# Stepwise mutation of a nanobody against a Cyclonatronum copper chaperone

The target was a copper chaperone from Cyclonatronum, or possibly one domain of it: MEDTINIRVEGMTCDGCSSRLKKQLEKHPQIQKAEVDHVNGIAMIAGEVTEAMVAEIVEATGFTYKGPDVVN

The starting nanobody, numbered sequentially along its chain, was: QVQLQESGGGLVMTGGSLRLSCAVSGRALIRYVIAWFRQAPGKEREFVSGMNWMLGTTYSADSVKDRFTISRDKTKNTVYLQMNSLKPEDTAVYYCAAAEVGYRSRTDDRNYYAYWGQGTQVTVSS

All structures and binding outcomes described here were computed, and none was measured.

## 1. L55N and E100D

In the binder's CDR2, L55 lay against target T4, A34, E35 and M44 and made a backbone hydrogen bond to K33, while E100 in CDR3 touched target V71. Set against the parent, the L55N/E100D variant was a weaker predicted binder. It could not be placed reliably, but polar asparagine may have been a poor substitute for leucine beside target A34 and M44.

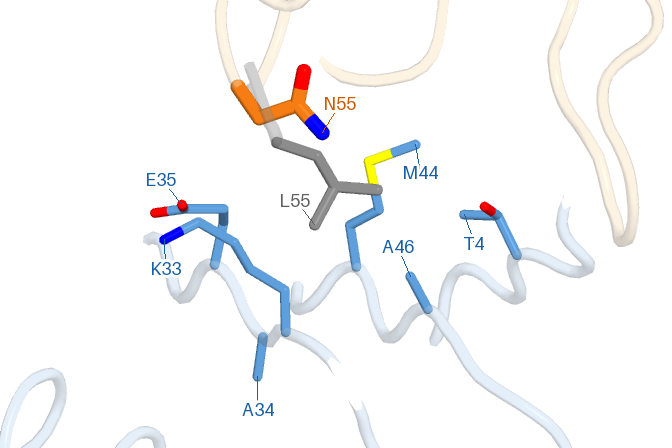
L55N is shown near target K33, A34, E35 and M44, with the old side chain gray, the new one orange and target residues blue. Dashes in these pictures mark polar contacts in a single prediction; some don't hold up in repeat predictions, and the text doesn't count them.

## 2. L55V and Y103L

L55V shortened the same leucine, and Y103L replaced a CDR3 tyrosine that rested on target I5 and P68. For binding to the target, the pair was predicted to be detrimental. No dependable complex emerged. Both replacements were hydrophobic, which suggested that reach or shape also mattered at one or both positions.

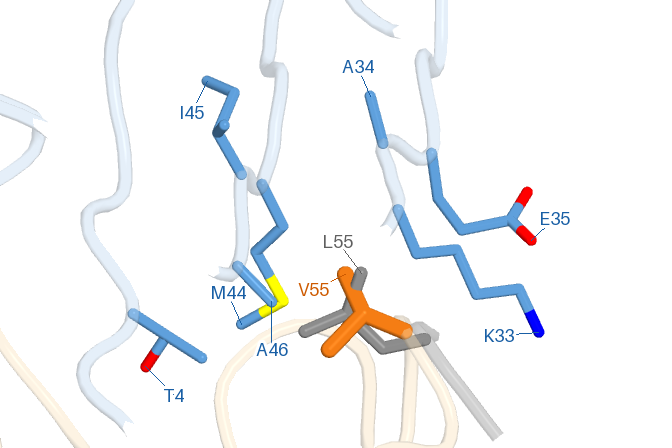
L55V is shown with target T4, K33, A34, E35 and M44.

## 3. R31H and Y103H

R31 in CDR1 touched target I42 and formed a salt bridge with D69. Both it and binder Y103, the partner of target I5 and P68, became histidine. In the modelled complex, this was an affinity-reducing change. The new contacts were uncertain, although a short, mostly neutral histidine would be unlikely to preserve the salt bridge.

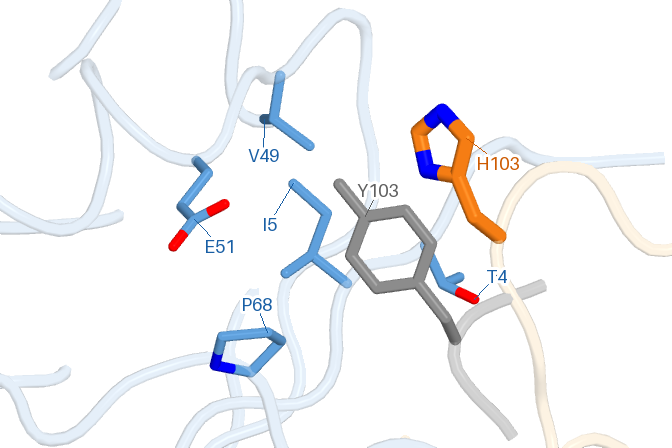
Y103H is shown with target T4, I5, E51 and P68.

## 4. R31K and L55D

R31K kept the positive charge facing target D69, while L55D put a carboxylate where leucine had met target A34, E35 and M44. The variant was expected to bind less tightly than the parent. Its position was unresolved, but aspartate beside target E35 could have brought both repulsion and a loss of nonpolar packing.

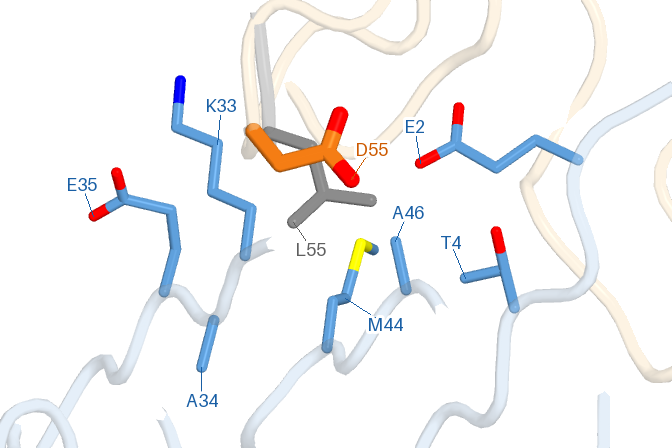
L55D is laid onto the parent's pose, with target K33, A34, E35 and M44.

## 5. I30N, Y103Q and R104S

Binder I30 lay against target D37 and I42, binder Y103 against I5 and P68, and binder R104 only grazed T4. Applied to the parent, I30N, Y103Q and R104S together disfavored predicted binding. Without a trustworthy structure, the loss of two large packing side chains remained only a plausible explanation.

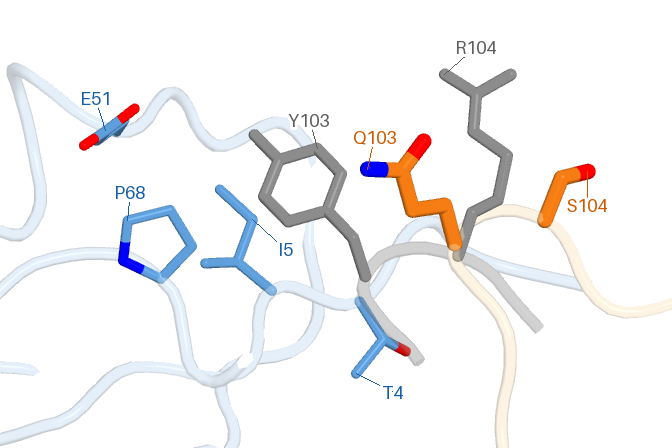
Y103Q and R104S are shown with target T4, I5, E51 and P68.

## 6. E100R and V101N

In CDR3, E100 touched target V71, and V101 brushed target N6, M44 and V71. The computed affinity of the E100R/V101N variant improved over the starting design, and it became the parent.

R100 kept the contact with target V71 and formed a salt bridge with D69, despite lying near the target's positive R8. Binder N101 settled against target M44. Reversing the charge near an aspartate probably helped, though the two mutations were not tested separately.

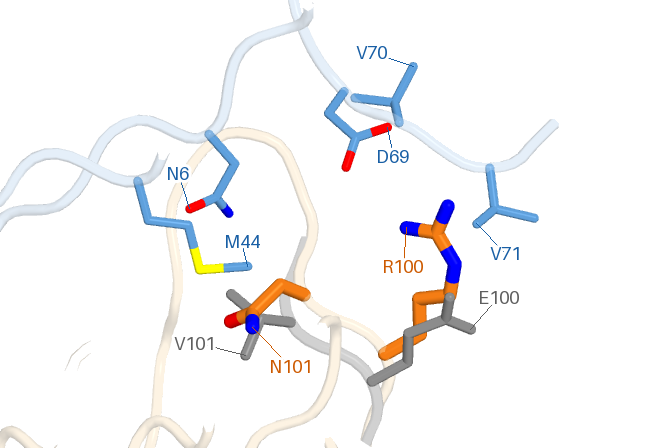
E100R and V101N are shown with target N6, M44, D69 and V71.

## 7. R100F and G102L

R100F removed the arginine paired with target D69, and G102L enlarged a glycine whose backbone hydrogen-bonded to target N6. Compared with the parent, the variant was a far weaker predicted binder, and its placement was unreliable. Phenylalanine could not form the salt bridge, and leucine may have crowded a backbone lying close to the target.

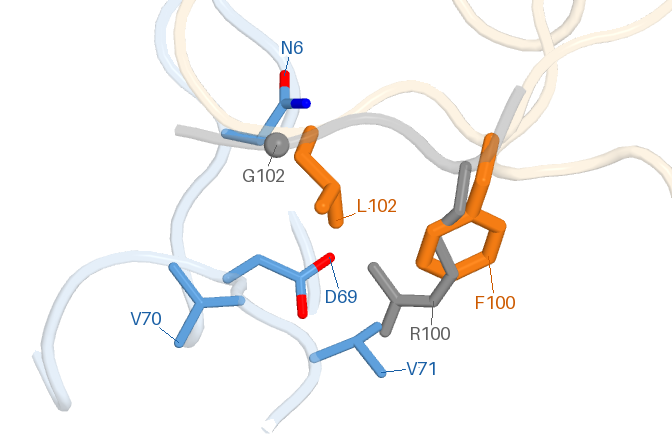
R100F and G102L are shown with target N6, D69, V70 and V71.

## 8. I30Y and R100E

I30Y enlarged the residue touching target D37 and I42, while R100E returned glutamate to the position paired with target D69. For predicted binding, the combination was detrimental. Its contacts could not be assigned, but the loss was consistent with a preference for positive charge near D69. The bulky tyrosine may also have fitted poorly.

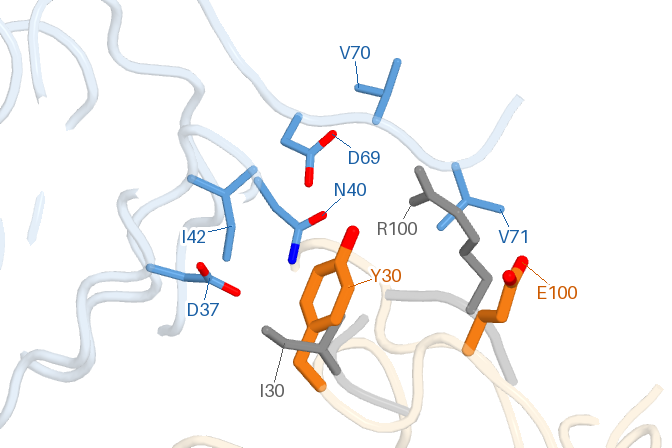
I30Y and R100E are shown with target D37, I42, D69 and V71.

## 9. R31N and Y103K

R31N replaced the other arginine paired with target D69. Y103K replaced the tyrosine on target I5 and P68, which in this parent also shared a backbone hydrogen bond with N6. The change was modelled as strongly affinity-reducing. No convincing pose was found, but giving up a salt bridge and an aromatic contact together would account for the result.

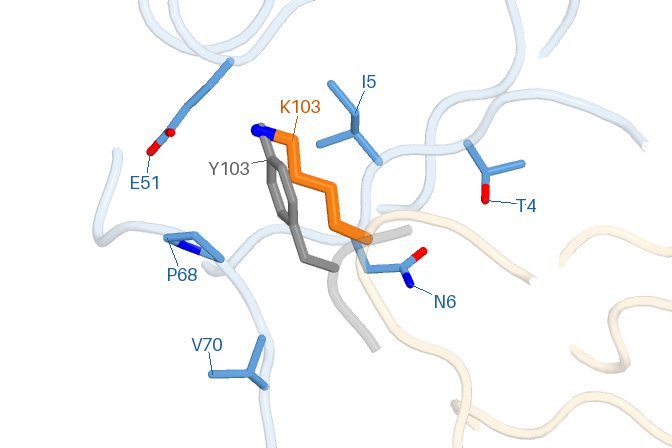
Y103K is laid onto the parent's pose, with target I5, N6 and P68.

## 10. L55K, Y59G and G102A

Binder L55 contacted target T4, K33, A34, E35 and M44, binder Y59 touched E2, and the binder's G102 backbone bonded to N6. The L55K/Y59G/G102A variant was predicted to bind far less tightly than the parent, and its geometry stayed uncertain. Lysine near target K33, the missing tyrosine ring and the added methyl group could each have contributed.

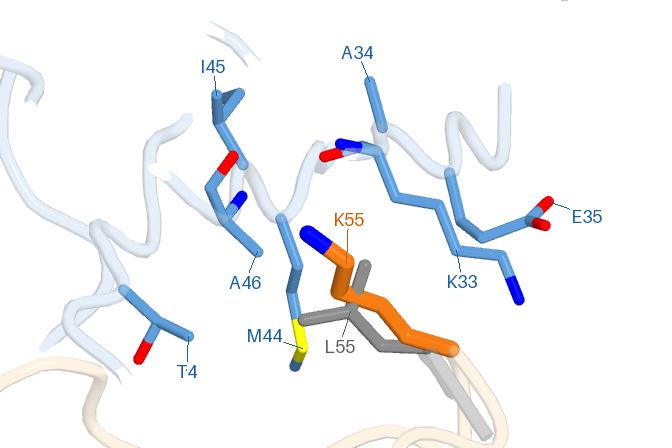
L55K is laid onto the parent's pose, with target K33, A34, E35 and M44.

## 11. M54F and N101Q

M54 in CDR2 lay across target E35, V36, D37, I42 and M44, and binder N101 also touched M44. Introduced into the parent, M54F with N101Q disfavored computed binding.

F54 kept the methionine's contacts except target I42. Binder Q101 left target M44 and only skimmed T4 and N6, while binder R100 lost both its salt bridge with D69 and its proximity to R8. The longer glutamine may have unsettled CDR3.

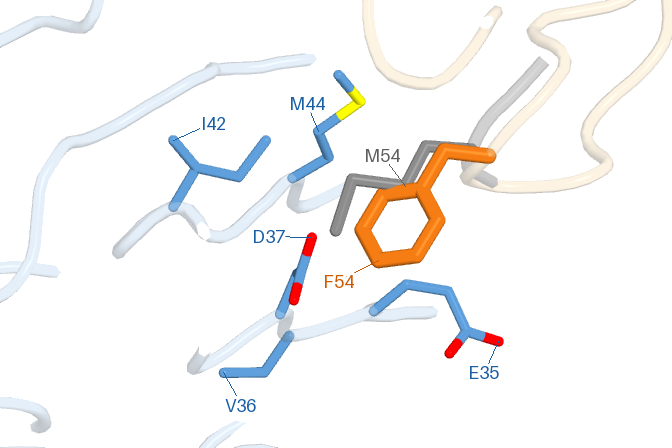
M54F is shown with target E35, V36, D37, I42 and M44.

## 12. M54F and T57I

M54F again replaced the methionine over target E35 to D37, I42 and M44, now with T57I at a threonine that scarcely reached target E2 and K33. In silico, affinity improved over the parent, and both mutations were carried forward.

F54 made the same contacts as in step 11, and I57 lightly touched target E2 and A46. Binder R100 no longer lay near target R8 but kept its salt bridge, while binder N101 lost its packing on M44. The contrast with step 11 suggested that the accompanying mutation mattered, leaving phenylalanine's own contribution open.

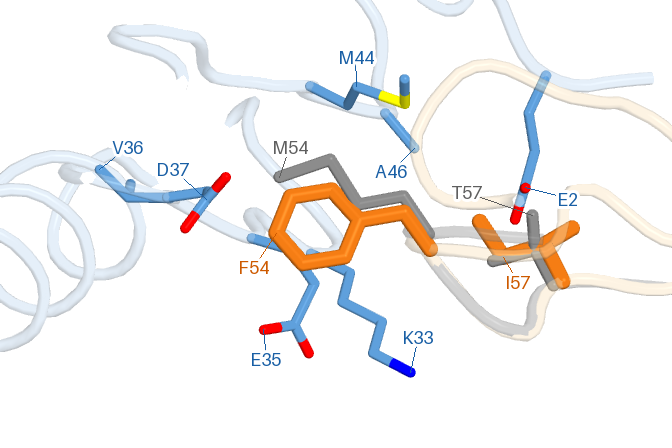
M54F and T57I are shown with target E2, K33, E35, D37 and M44.

## 13. V33D and F54M

V33D altered a CDR1 residue with no persistent target contact, and F54M removed the ring lying on target E35, V36, D37 and M44. Relative to the parent, the variant was a weaker binder in the model.

D33 likewise made no lasting contact, and M54 regained target I42. In CDR3, G102 lost its hydrogen bond to target N6 and Y103 its contact with target P68. These losses may explain the decline, but could not be traced to either mutation.

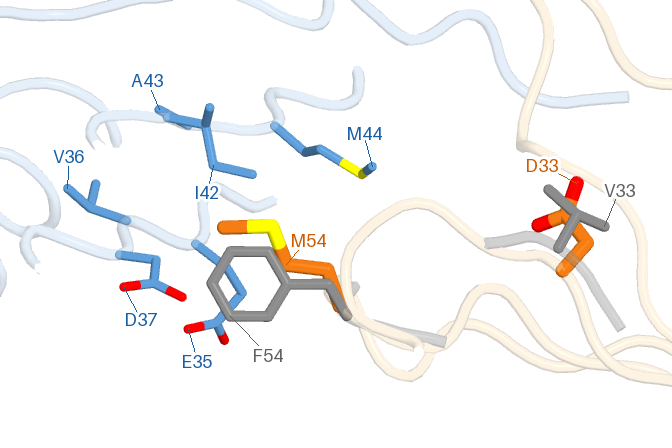
F54M and V33D are shown with target E35, V36, D37, I42 and M44.

## 14. V33D, N101V and T107I

Neither V33 nor T107 of the binder held a stable target contact, and N101 only brushed target N6, M44, D69 and V71. For binding, V33D, N101V and T107I together were predicted to be highly beneficial, and the variant became the parent.

The restored V101 packed against target N6 and M44 and made a backbone hydrogen bond to N6. Binder G102 exchanged its bond to N6 for one with the backbone of target D69, and binder R100 added packing on D69 and a hydrogen bond to its backbone. CDR3 thus appeared better seated. D33 and I107 still had no stable target contact, so any effect of theirs was presumably indirect.

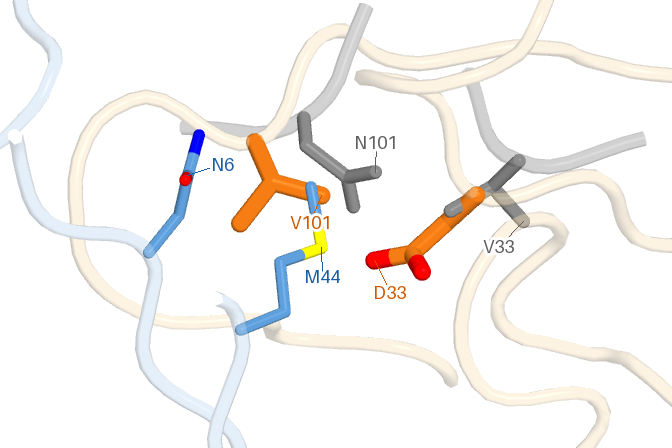
N101V and V33D are shown with target N6 and M44.

## 15. F54W, I57S and S105Q

Binder F54 covered target E35 to D37 and M44, I57 now leaned on target K33, and S105 touched target T4 and shared a backbone hydrogen bond with it. F54W, I57S and S105Q amounted to a sharply affinity-reducing change in the prediction. The complex was poorly defined. Tryptophan may have been too large, serine too small, or glutamine disruptive to the backbone pairing.

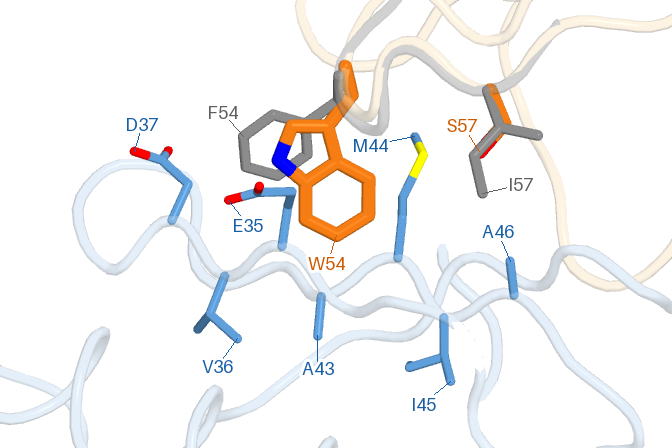
F54W and I57S are laid onto the parent's pose, with target E35, V36, D37 and M44.

## 16. I30V and V101I

I30V trimmed the side chain on target D37 and I42, and V101I extended the one on target N6 and M44. The variant was computed to bind less tightly than the parent.

V30 only grazed target D37, N40, I42 and M44, whereas I101 kept the valine's contacts. Binder R100 also lost its packing on target D69. Shorter reach at position 30 was a likely cause, although isoleucine might have shifted its neighbor R100.

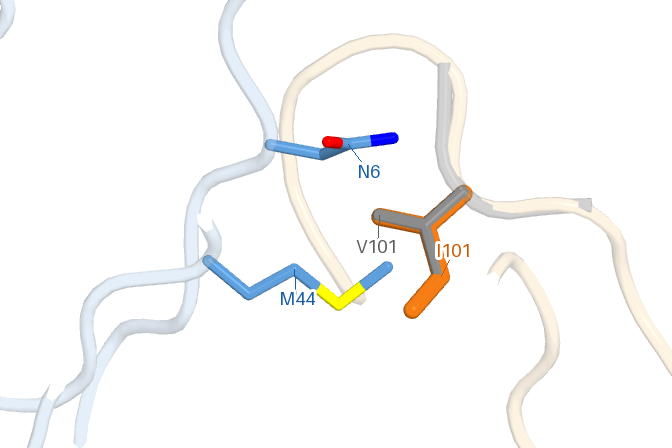
V101I is shown with target N6 and M44.

## The resulting design and the target's preferences

The best design came from step 14. It carried V33D, M54F, T57I, E100R and T107I, and was predicted to bind far better than the start, with a confidently modelled interface.

Its sequence was: QVQLQESGGGLVMTGGSLRLSCAVSGRALIRYDIAWFRQAPGKEREFVSGMNWFLGITYSADSVKDRFTISRDKTKNTVYLQMNSLKPEDTAVYYCAAARVGYRSRIDDRNYYAYWGQGTQVTVSS

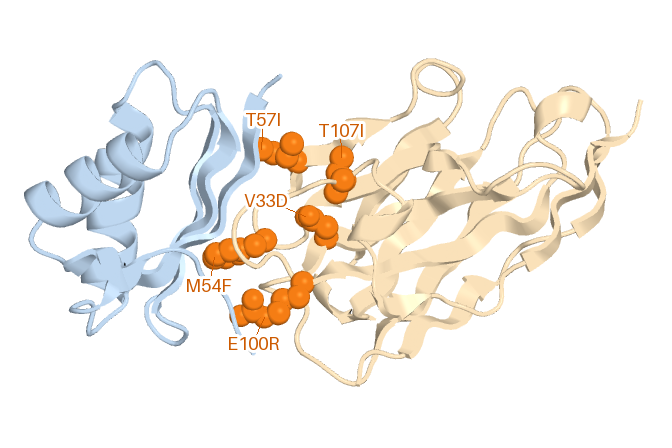
The final complex is shown with the target pale blue, the binder pale orange and side chains that differ from the start as orange spheres.

The predictions favored arginines at binder positions 31 and 100, both paired with target D69, in a design where R104 also paired with target D3. They favored a CDR3 held by backbone hydrogen bonds, with V101 and Y103 bonded to target N6, G102 to target D69 and V70, and S105 to target T4. Glycine at 102 seemed suited to this close approach, as did tyrosine at 103, which rested on target I5, I7 and P68.

Across the target surface formed by K33 to D37, I42 and M44, the favored binder residues were hydrophobic: I30, F54, L55, I57 and V101. The changes to avoid, on these predictions, were polar or shortened side chains at 30 and 55, loss of either arginine facing D69, replacement of Y103, and added bulk at 102. Because every step combined mutations, each single-position preference remained an inference.